Sequence variants of a minibinder against pseudouridine synthase

The target was pseudouridine synthase from Bacillota, possibly a single domain of it: MLRLDKFLCEMKTGTRSQVKALVKKGAVTVNGITAKSPEQKIDENSDCICVNSSEVSYRKYVYFMLHKPAGYVSATRDNHDKTVLDLMRAQKNPLLDRELFPVGRLDKDTEGLLLITDDGELTHRLLSPSRHVPKTYYVEIDGCLSEEQQMSLRQGVDIGEKRRQTDGTQEYVPEKTRPAGITQAVQDEFCSDRAESAWLLTITEGKFHQVKRMMQAVGRNVVYLKRLSMGELRLDEKLARGEFRELTKDEVKKLM

The starting design was a 64-residue minibinder: SAEEWIEDFLEYLREDLEKGVSPSDIKDFIEEIFEPFEVAYGPEKLKELKRRIRKVLYDHYFLR

Computed backbone of the complex, before any changes:
């Protein structure tokens, strides 16, 4: 049970004084009945609350699917680059005033499925290494992959790097990837002018720059990268680059 | 709340540690959640998260 004014403020209908004014002028109904006071109690889970005849639903958390375009960083703010939140907040949507953050970040030049939410527990669940949440990418590279290269990617490749140690020396630190799925993609034309082949790559981990480092380990460079899915969540094919929408209830359920 | 977020994360972290997840994967997991947390709760709360993570890691690697 919530106060009506608190409910409307939390659902970003307006400021506290704006909400009280809306109730006072009779713009708010509860189950079809004009609200009597801003302080009246409502059941946020079962009552039908409307403002100017538009229903306001309770959302403990919000979940957005973004078809991330290249050129935006997966952050809420950045000193040098535009962020995915800057892109989204160009639209006037009250739900975007929440403390939102990206989950399962994509590189600046990577496109595709990016989840934006204020649900921190979901972040932990999707990113925990032991849960092995699968992610599928559409990948264009600057050459082909032989059967041997494909087998190496499937079995796991070393994407290690030199790291500066506490004593100032550099030492190679191995980092073998988990088994992955790879199949050749079917497409009419490439997204990148530099592409020579296209692949679907499914990984069950999220190491830094993993897909790019995996392809480099087999002698290829990624020239276009797009995340198609994370767990059971798939990028909506009708969602154009830079567009976003709320997840459906079924989609949220698939992430739980 | 920040405390709920921290406790939920620490539960996942402890579970991953108990399952023998490699130190490299643990490091990557920890680092991926810093920005989301700082965005939601600010840099002072991030310092608290880091302190509590260090305690969990110390307890696992040095007191077991």
């Amino acid at each position: 049970m919530l106060r009506l004014d608190k409910f409307l403020c939390e659902m970003k209908t307006g400021t506290r004084s704006q909400v009280k004014a809306l109730v006072k002028k009779g713009a708010v109904t509860v189950n079809g009945i004009t609200a009597k006071s801003p302080e009246q109690k409502i059941d946020e889970n079962s009552d039908c609350i409307c403002v100017n005849s538009s229903e306001v639903s309770y959302r403990k958390y919000v979940y957005f699917m973004l078809h991330k375009p290249a050129g935006y960083v997966s952050a809420t703010r950045d000193n040098h680059d535009k962020t995915v939140l800057d892109l989204m907040r160009a639209q006037k949507n009250p739900l975007l005033d929440r403390e939102l953050f990206p989950v399962g970040r994509l590189d600046k030049d990577t496109e595709g499925l990016l989840l934006i939410t204020d649900d921190g527990e979901l972040t932990h669940r999707l990113l925990s290494p032991s849960r092995h949440v699968p992610k599928t990418y559409y990948v264009e590279i600057d050459g082909c992959l032989s059967e041997e290269q494909q087998m190496s990617l499937r079995q796991g490749v070393d994407i290690g790097e030199k790291r500066r140690q506490t004593d100032g020396t550099q030492e190679y630190v191995p980092e073998k990837t988990r088994p992955a799925g790879i199949t050749q993609a079917v497409q009419d034309e490439f997204c990148s002018d530099r592409a020579e082949s296209a692949w679907l790559l499914t990984i069950t981990e999220g190491k830094f720059h993993q897909v790019k480092r995996m392809m480099q380990a087999v002698g290829r460079n990624v020239v276009y990268l797009k995340r198609l899915s994370m767990g059971e969540l798939r990028l909506d094919e009708k969602l154009a680059r830079g567009e976003f929408r709320e997840l459906t209830k079924d989609e949220v359920k698939k992430l739980m | 709340s920040a405390e709920e977020w921290i406790e939920d994360f620490l539960e996942y972290l402890r579970e991953d540690l108990e399952k023998g997840v490699s130190p490299s994967d643990i490091k990557d997991f920890i680092e991926e959640i810093f920005e989301p947390f700082e965005v939601a709760y600010g840099p002072e709360k991030l310092k608290e998260l880091k302190r509590r993570i260090r305690k969990v890691l110390y307890d696992h690697y040095f007191l077991r």

Nothing here was measured; every structure and every effect on binding is a computed prediction.

The first candidate mutated the binder's phenylalanine 9 to valine, and predicted binding went down. Phe9, in helix 1, had rested against the target's His124, and with valine the binder could not be placed with confidence. The small branched side chain probably could not replace the ring's contact, so Phe9 stayed.

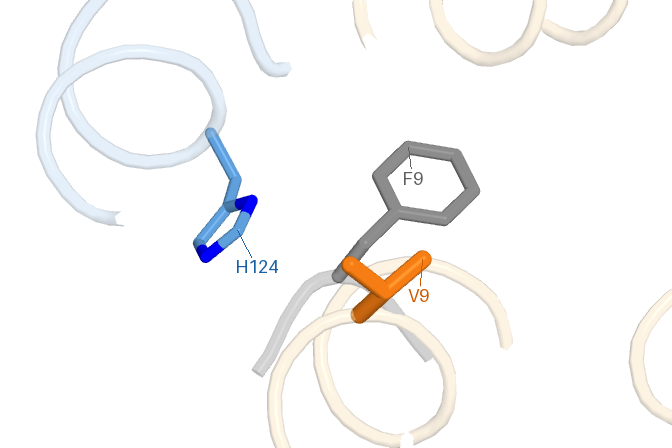
Phenylalanine 9 to valine beside target His124, with the old side chain gray, the new one orange and the target blue. Dashes in these pictures mark polar contacts in a single prediction; only those that persist from model to model count as bonds in the text.

In silico, mutating alanine 40 to lysine greatly improved affinity over the starting design. From helix 2, Ala40 had only grazed the target's Glu99, and the lysine brushed Tyr61 and Asp118 instead. A positive charge may suit this acidic patch, although such light contacts hardly explain so large a gain. This candidate became the working design.

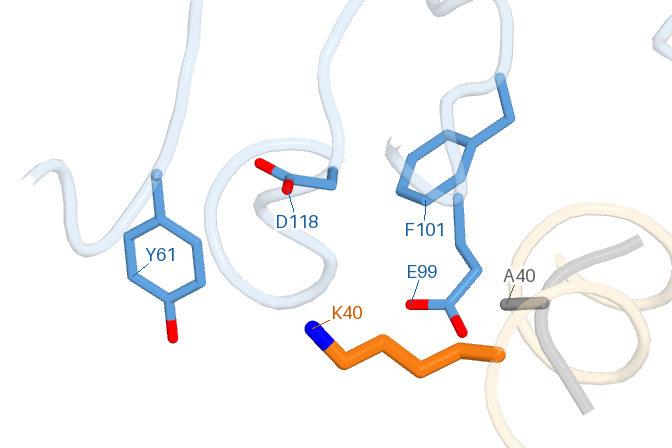
Alanine 40 to lysine, with target Tyr61, Glu99, Phe101 and Asp118.

Valine 21 to leucine appeared strongly unfavorable to predicted binding. Both side chains, in the loop after helix 1, lay against the target's Pro129 and Ser130, so the contacts did not explain the loss. Perhaps the loop fits only a more compact residue; Val21 was retained.

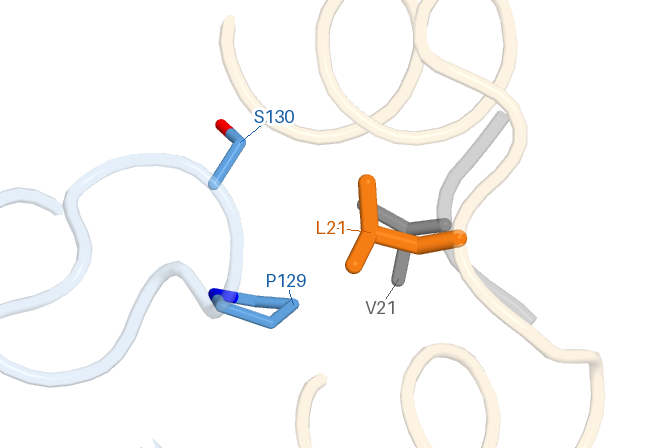
Valine 21 to leucine, with target Pro129 and Ser130.

The next candidate combined aspartate 8 to tyrosine, glutamate 35 to lysine and valine 39 to tyrosine, and modelled binding fell steeply. In helix 1, Tyr8 still met the target's Glu121 but lacked the aspartate's hydrogen bond to His124. In helix 2, Glu35 had touched target Ala75 and hydrogen-bonded to Thr76, whereas Lys35 found no lasting partner. Tyr39 stayed on target Thr76 and exchanged Glu99 for a hydrogen bond to Arg77. The blame could not be apportioned, and none of the three was kept.

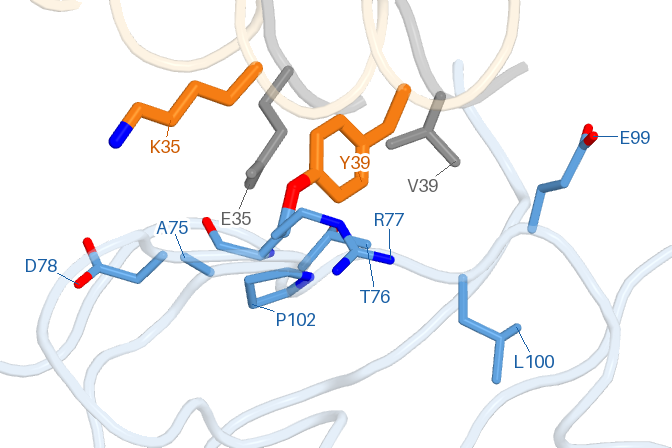
Valine 39 to tyrosine and glutamate 35 to lysine, near target Ala75, Thr76, Arg77 and Glu99.

With phenylalanine 9 mutated to tryptophan, computed affinity declined sharply relative to the working design. Trp9 still lay on the target's His124, and the binder's Asp28 gained a hydrogen bond to the backbone of target Phe208. However, binder Asp8 lost its bond to His124 and its contact with target Glu121, while binder Tyr12 came away from target Arg125. The larger ring may have displaced its neighbors. Phenylalanine, apparently a better size than either replacement, remained.

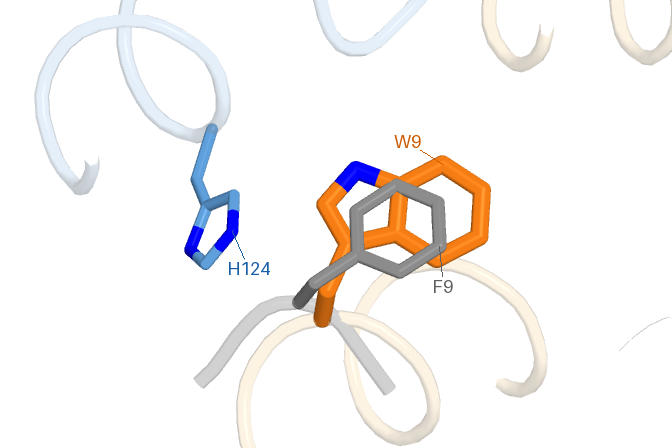
Phenylalanine 9 to tryptophan, with target His124.

Glutamate 32 to aspartate seemed favorable to predicted binding. Glu32, in helix 2, had leaned on the target's Arg105 and Leu127, and the aspartate traded that packing for a salt bridge with Arg105. Being one methylene shorter presumably placed the carboxylate better for the arginine. Asp32 joined Lys40 in the working design.

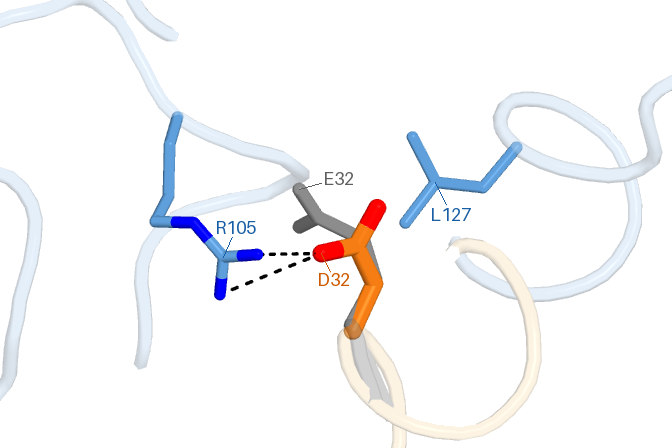
Glutamate 32 to aspartate, with target Arg105 and Leu127.

Aspartate 28 to glutamine left predicted binding about level. Asp28, in helix 2, had no stable partner, and the glutamine just reached the target's Gly206 and Phe208. The binder's Ser24 also picked up a hydrogen bond to target Glu175. These additions apparently counted for little, and the working design was unchanged.

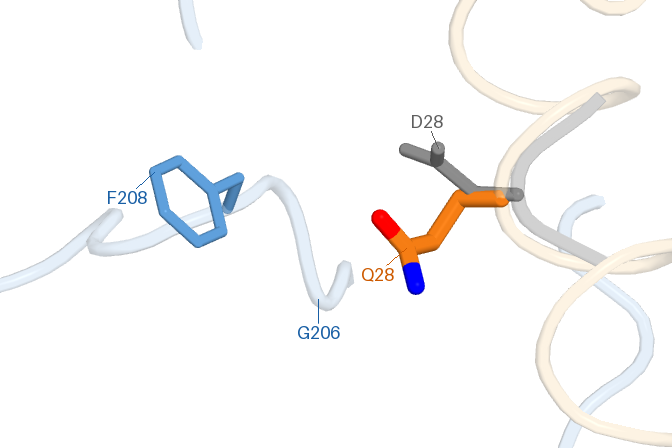
Aspartate 28 to glutamine, with target Gly206 and Phe208.

When aspartate 16 was mutated to phenylalanine, modelled affinity dropped far below that of the working design. From helix 1, Asp16 had hydrogen-bonded to the target's Ser128 and Ser130, including the backbone of the latter. A phenyl ring can make none of those bonds and needs more room, which may be why no reliable binding arrangement emerged. Asp16 was kept.

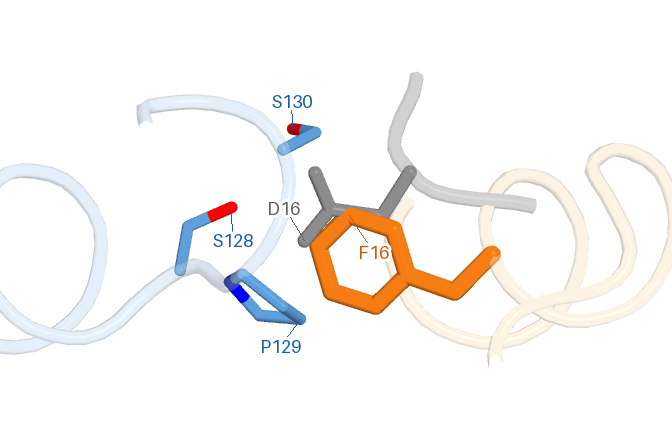
Aspartate 16 to phenylalanine, with target Ser128, Pro129 and Ser130.

Placed in the working design, glutamate 35 to threonine looked highly unfavorable to computed binding. Glu35 had lain against the target's Ala75 and Thr76, bonding to both the side chain and backbone of Thr76, which its replacement only skimmed. Threonine probably lacked the reach and charge to hold a polar partner here, and it was dropped.

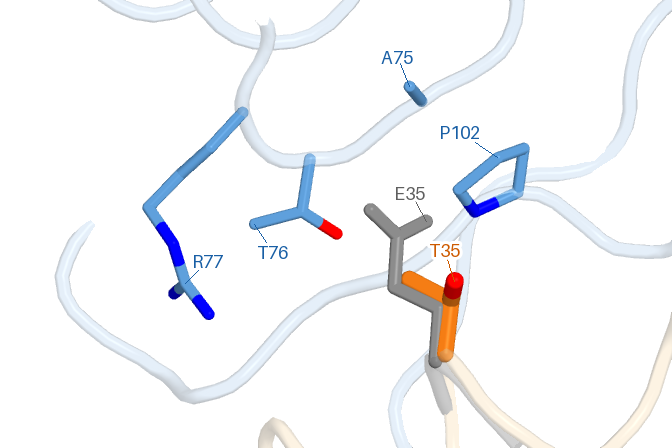
Glutamate 35 to threonine, with target Ala75, Thr76, Arg77 and Pro102.

Together, aspartate 25 to valine, phenylalanine 29 to tyrosine and glutamate 35 to arginine sent predicted binding sharply downward. All three lay in helix 2. Asp25 had formed a salt bridge with target Lys207, Phe29 had nestled among target His124, Leu127, Ser128 and Pro129, and Glu35 had bonded to target Thr76. The mutant complex was too uncertain to interpret. Losing both carboxylates was a plausible cause, though not an isolated one, and the candidate was set aside.

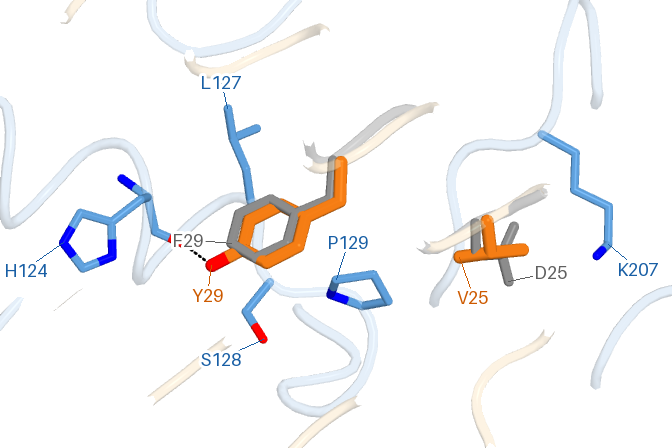
Phenylalanine 29 to tyrosine and aspartate 25 to valine, with target His124, Leu127, Ser128, Pro129 and Lys207.

A candidate carrying aspartate 28 to glutamine, aspartate 32 to glutamate and proline 36 to alanine improved on the working design's affinity in silico. Gln28 now hydrogen-bonded to the backbone of target Gly206. The restored Glu32 left target Arg105 for Leu127, and the binder's Glu35 took over the Arg105 salt bridge, giving up target Ala75 and its bonds to Thr76. Ala36 sat on target Phe101 as the proline had, now joined by binder Val39, and binder Asp8 settled against target His124.

Removing a proline may have relaxed helix 2, since Gln28 alone had been neutral and Glu32 had earlier been less favored than aspartate. Ala36 was never tried alone, however, so the gain belonged to the combination, and all three mutations were carried forward.

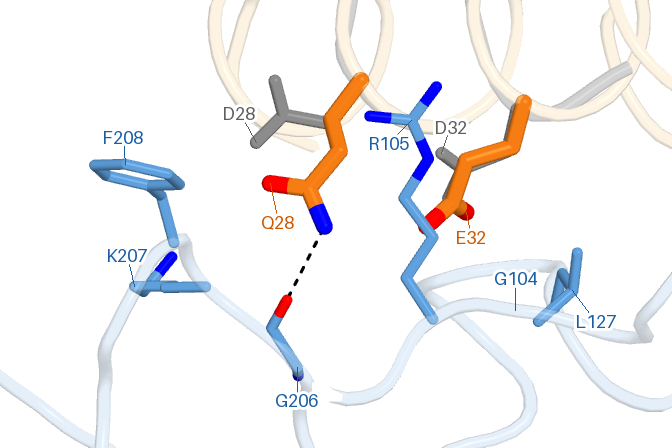
Aspartate 32 to glutamate and aspartate 28 to glutamine, near target Arg105, Leu127, Gly206 and Phe208.

Lysine 40 to tyrosine appeared very damaging to modelled binding. By now Lys40 lay along the target's Glu99 and hydrogen-bonded to the backbone of Asp118; tyrosine touched both residues without making that bond. Farther off, binder Trp5 lost target Phe101 and its bond to His124, while binder Tyr12 left target Arg131 and bonded to Glu121. As with alanine, the comparison suggested that this acidic patch prefers a flexible, positive side chain. Lys40 stayed.

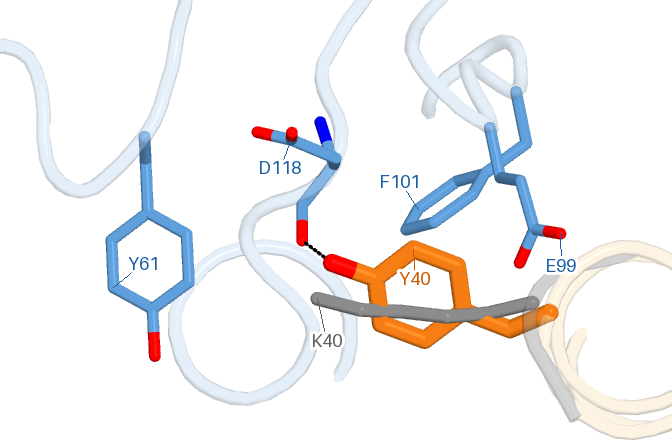
Lysine 40 to tyrosine, with target Tyr61, Glu99, Phe101 and Asp118.

On its own, phenylalanine 29 to tyrosine moved predicted binding in neither direction. The ring kept its place among the target's His124, Leu127, Ser128 and Pro129, and added a hydrogen bond to the His124 backbone. That bond may only have repaid the cost of stripping water from the hydroxyl. Phe29 was retained, and the earlier loss involving Tyr29 now seemed more likely to stem from Val25 or Arg35.

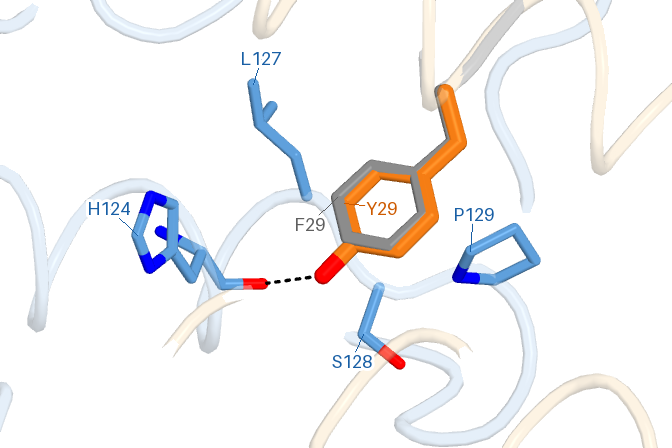
Phenylalanine 29 to tyrosine, with target His124, Leu127, Ser128 and Pro129.

The computed affinity of the valine 39 to alanine candidate was on par with the working design. Alanine still met the target's Thr76 and Phe101 but no longer Glu99, while the binder's Lys40 gained contact with Phe101. Valine's extra bulk seemed dispensable, but the mutation was not adopted.

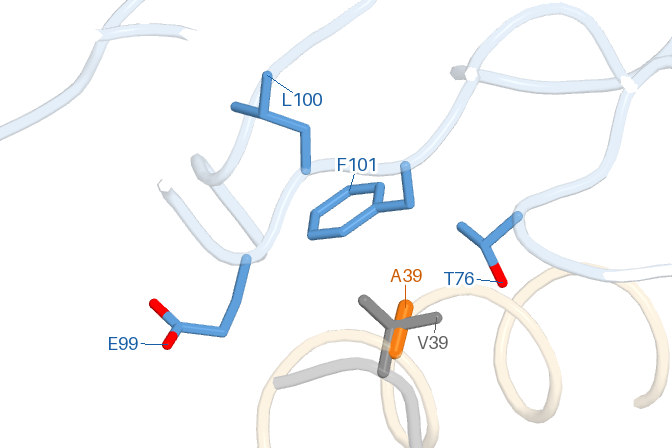
Valine 39 to alanine, with target Thr76, Glu99, Leu100 and Phe101.

The combination of tryptophan 5 to phenylalanine, tyrosine 12 to leucine and proline 43 to serine looked strongly unfavorable to predicted binding. In helix 1, Phe5 still touched target Gly120 and His124, but lacked tryptophan's contact with Phe101 and its hydrogen bond to His124. Leu12 kept target His124 and Arg125 but lost Arg131. Position 43, in helix 3, had no persistent target contact either way. Elsewhere, the binder's Lys19, Phe29 and Val39 lost contacts, while Glu35 and Lys40 gained some. Shrinking the aromatics was a likely cause, although an effect of Ser43 on the fold could not be excluded. None was kept.

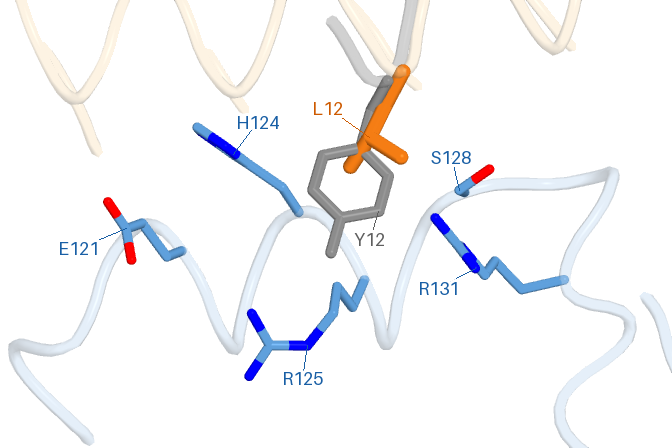
Tyrosine 12 to leucine, near target His124, Arg125 and Arg131.

With phenylalanine 29 to leucine, glutamate 32 to phenylalanine and lysine 40 to asparagine, modelled binding fell a long way. The mutations removed the ring lying between target His124 and Pro129, put a bulky group where glutamate had met target Leu127, and took away the lysine that reached target Asp118. No dependable model of the complex resulted, so their effects could not be separated, and the working design stood.

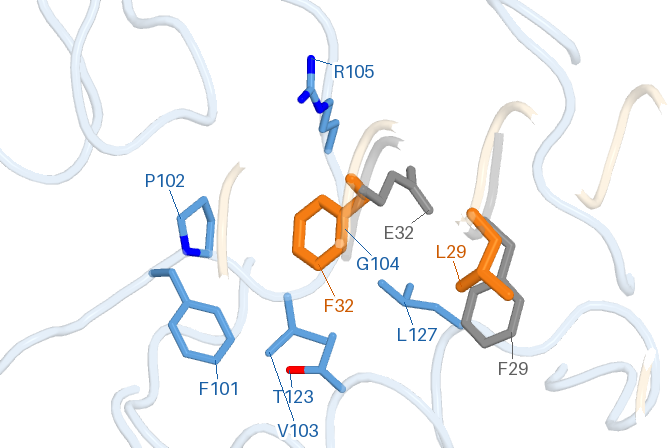
Glutamate 32 to phenylalanine and phenylalanine 29 to leucine, near target Phe101, Arg105, Thr123 and Leu127.

The best design overall differed from the start by aspartate 28 to glutamine, proline 36 to alanine and alanine 40 to lysine. It was predicted to bind far better, through a confidently modelled interface, and had this sequence: SAEEWIEDFLEYLREDLEKGVSPSDIKQFIEEIFEAFEVKYGPEKLKELKRRIRKVLYDHYFLR

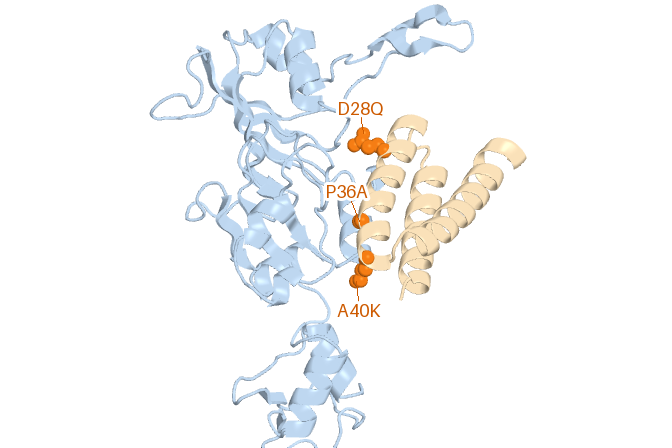
The whole final complex, with the target pale blue, the binder pale orange and the side chains that differ from the start as orange spheres.

The predictions favor a binder that covers the target's stretch from His124 to Arg131 with well-fitted aromatics: phenylalanine at 9, phenylalanine or tyrosine at 29, and probably tryptophan at 5 and tyrosine at 12. Around these they favor aspartate at 16 for the target's serines, a compact valine at 21, glutamate at 35 to reach target Thr76 or Arg105, and lysine at 40 beside target Glu99 and Asp118. The binder's Asp25, paired with target Lys207, and its Gln28 and Ala36 have support only from combined mutations. Either acid can serve at 32, depending on its neighbors, and valine or alanine at 39. The predictions argue against making position 9 much smaller or larger, lengthening 21, or removing the charged side chains at 16, 35 and 40.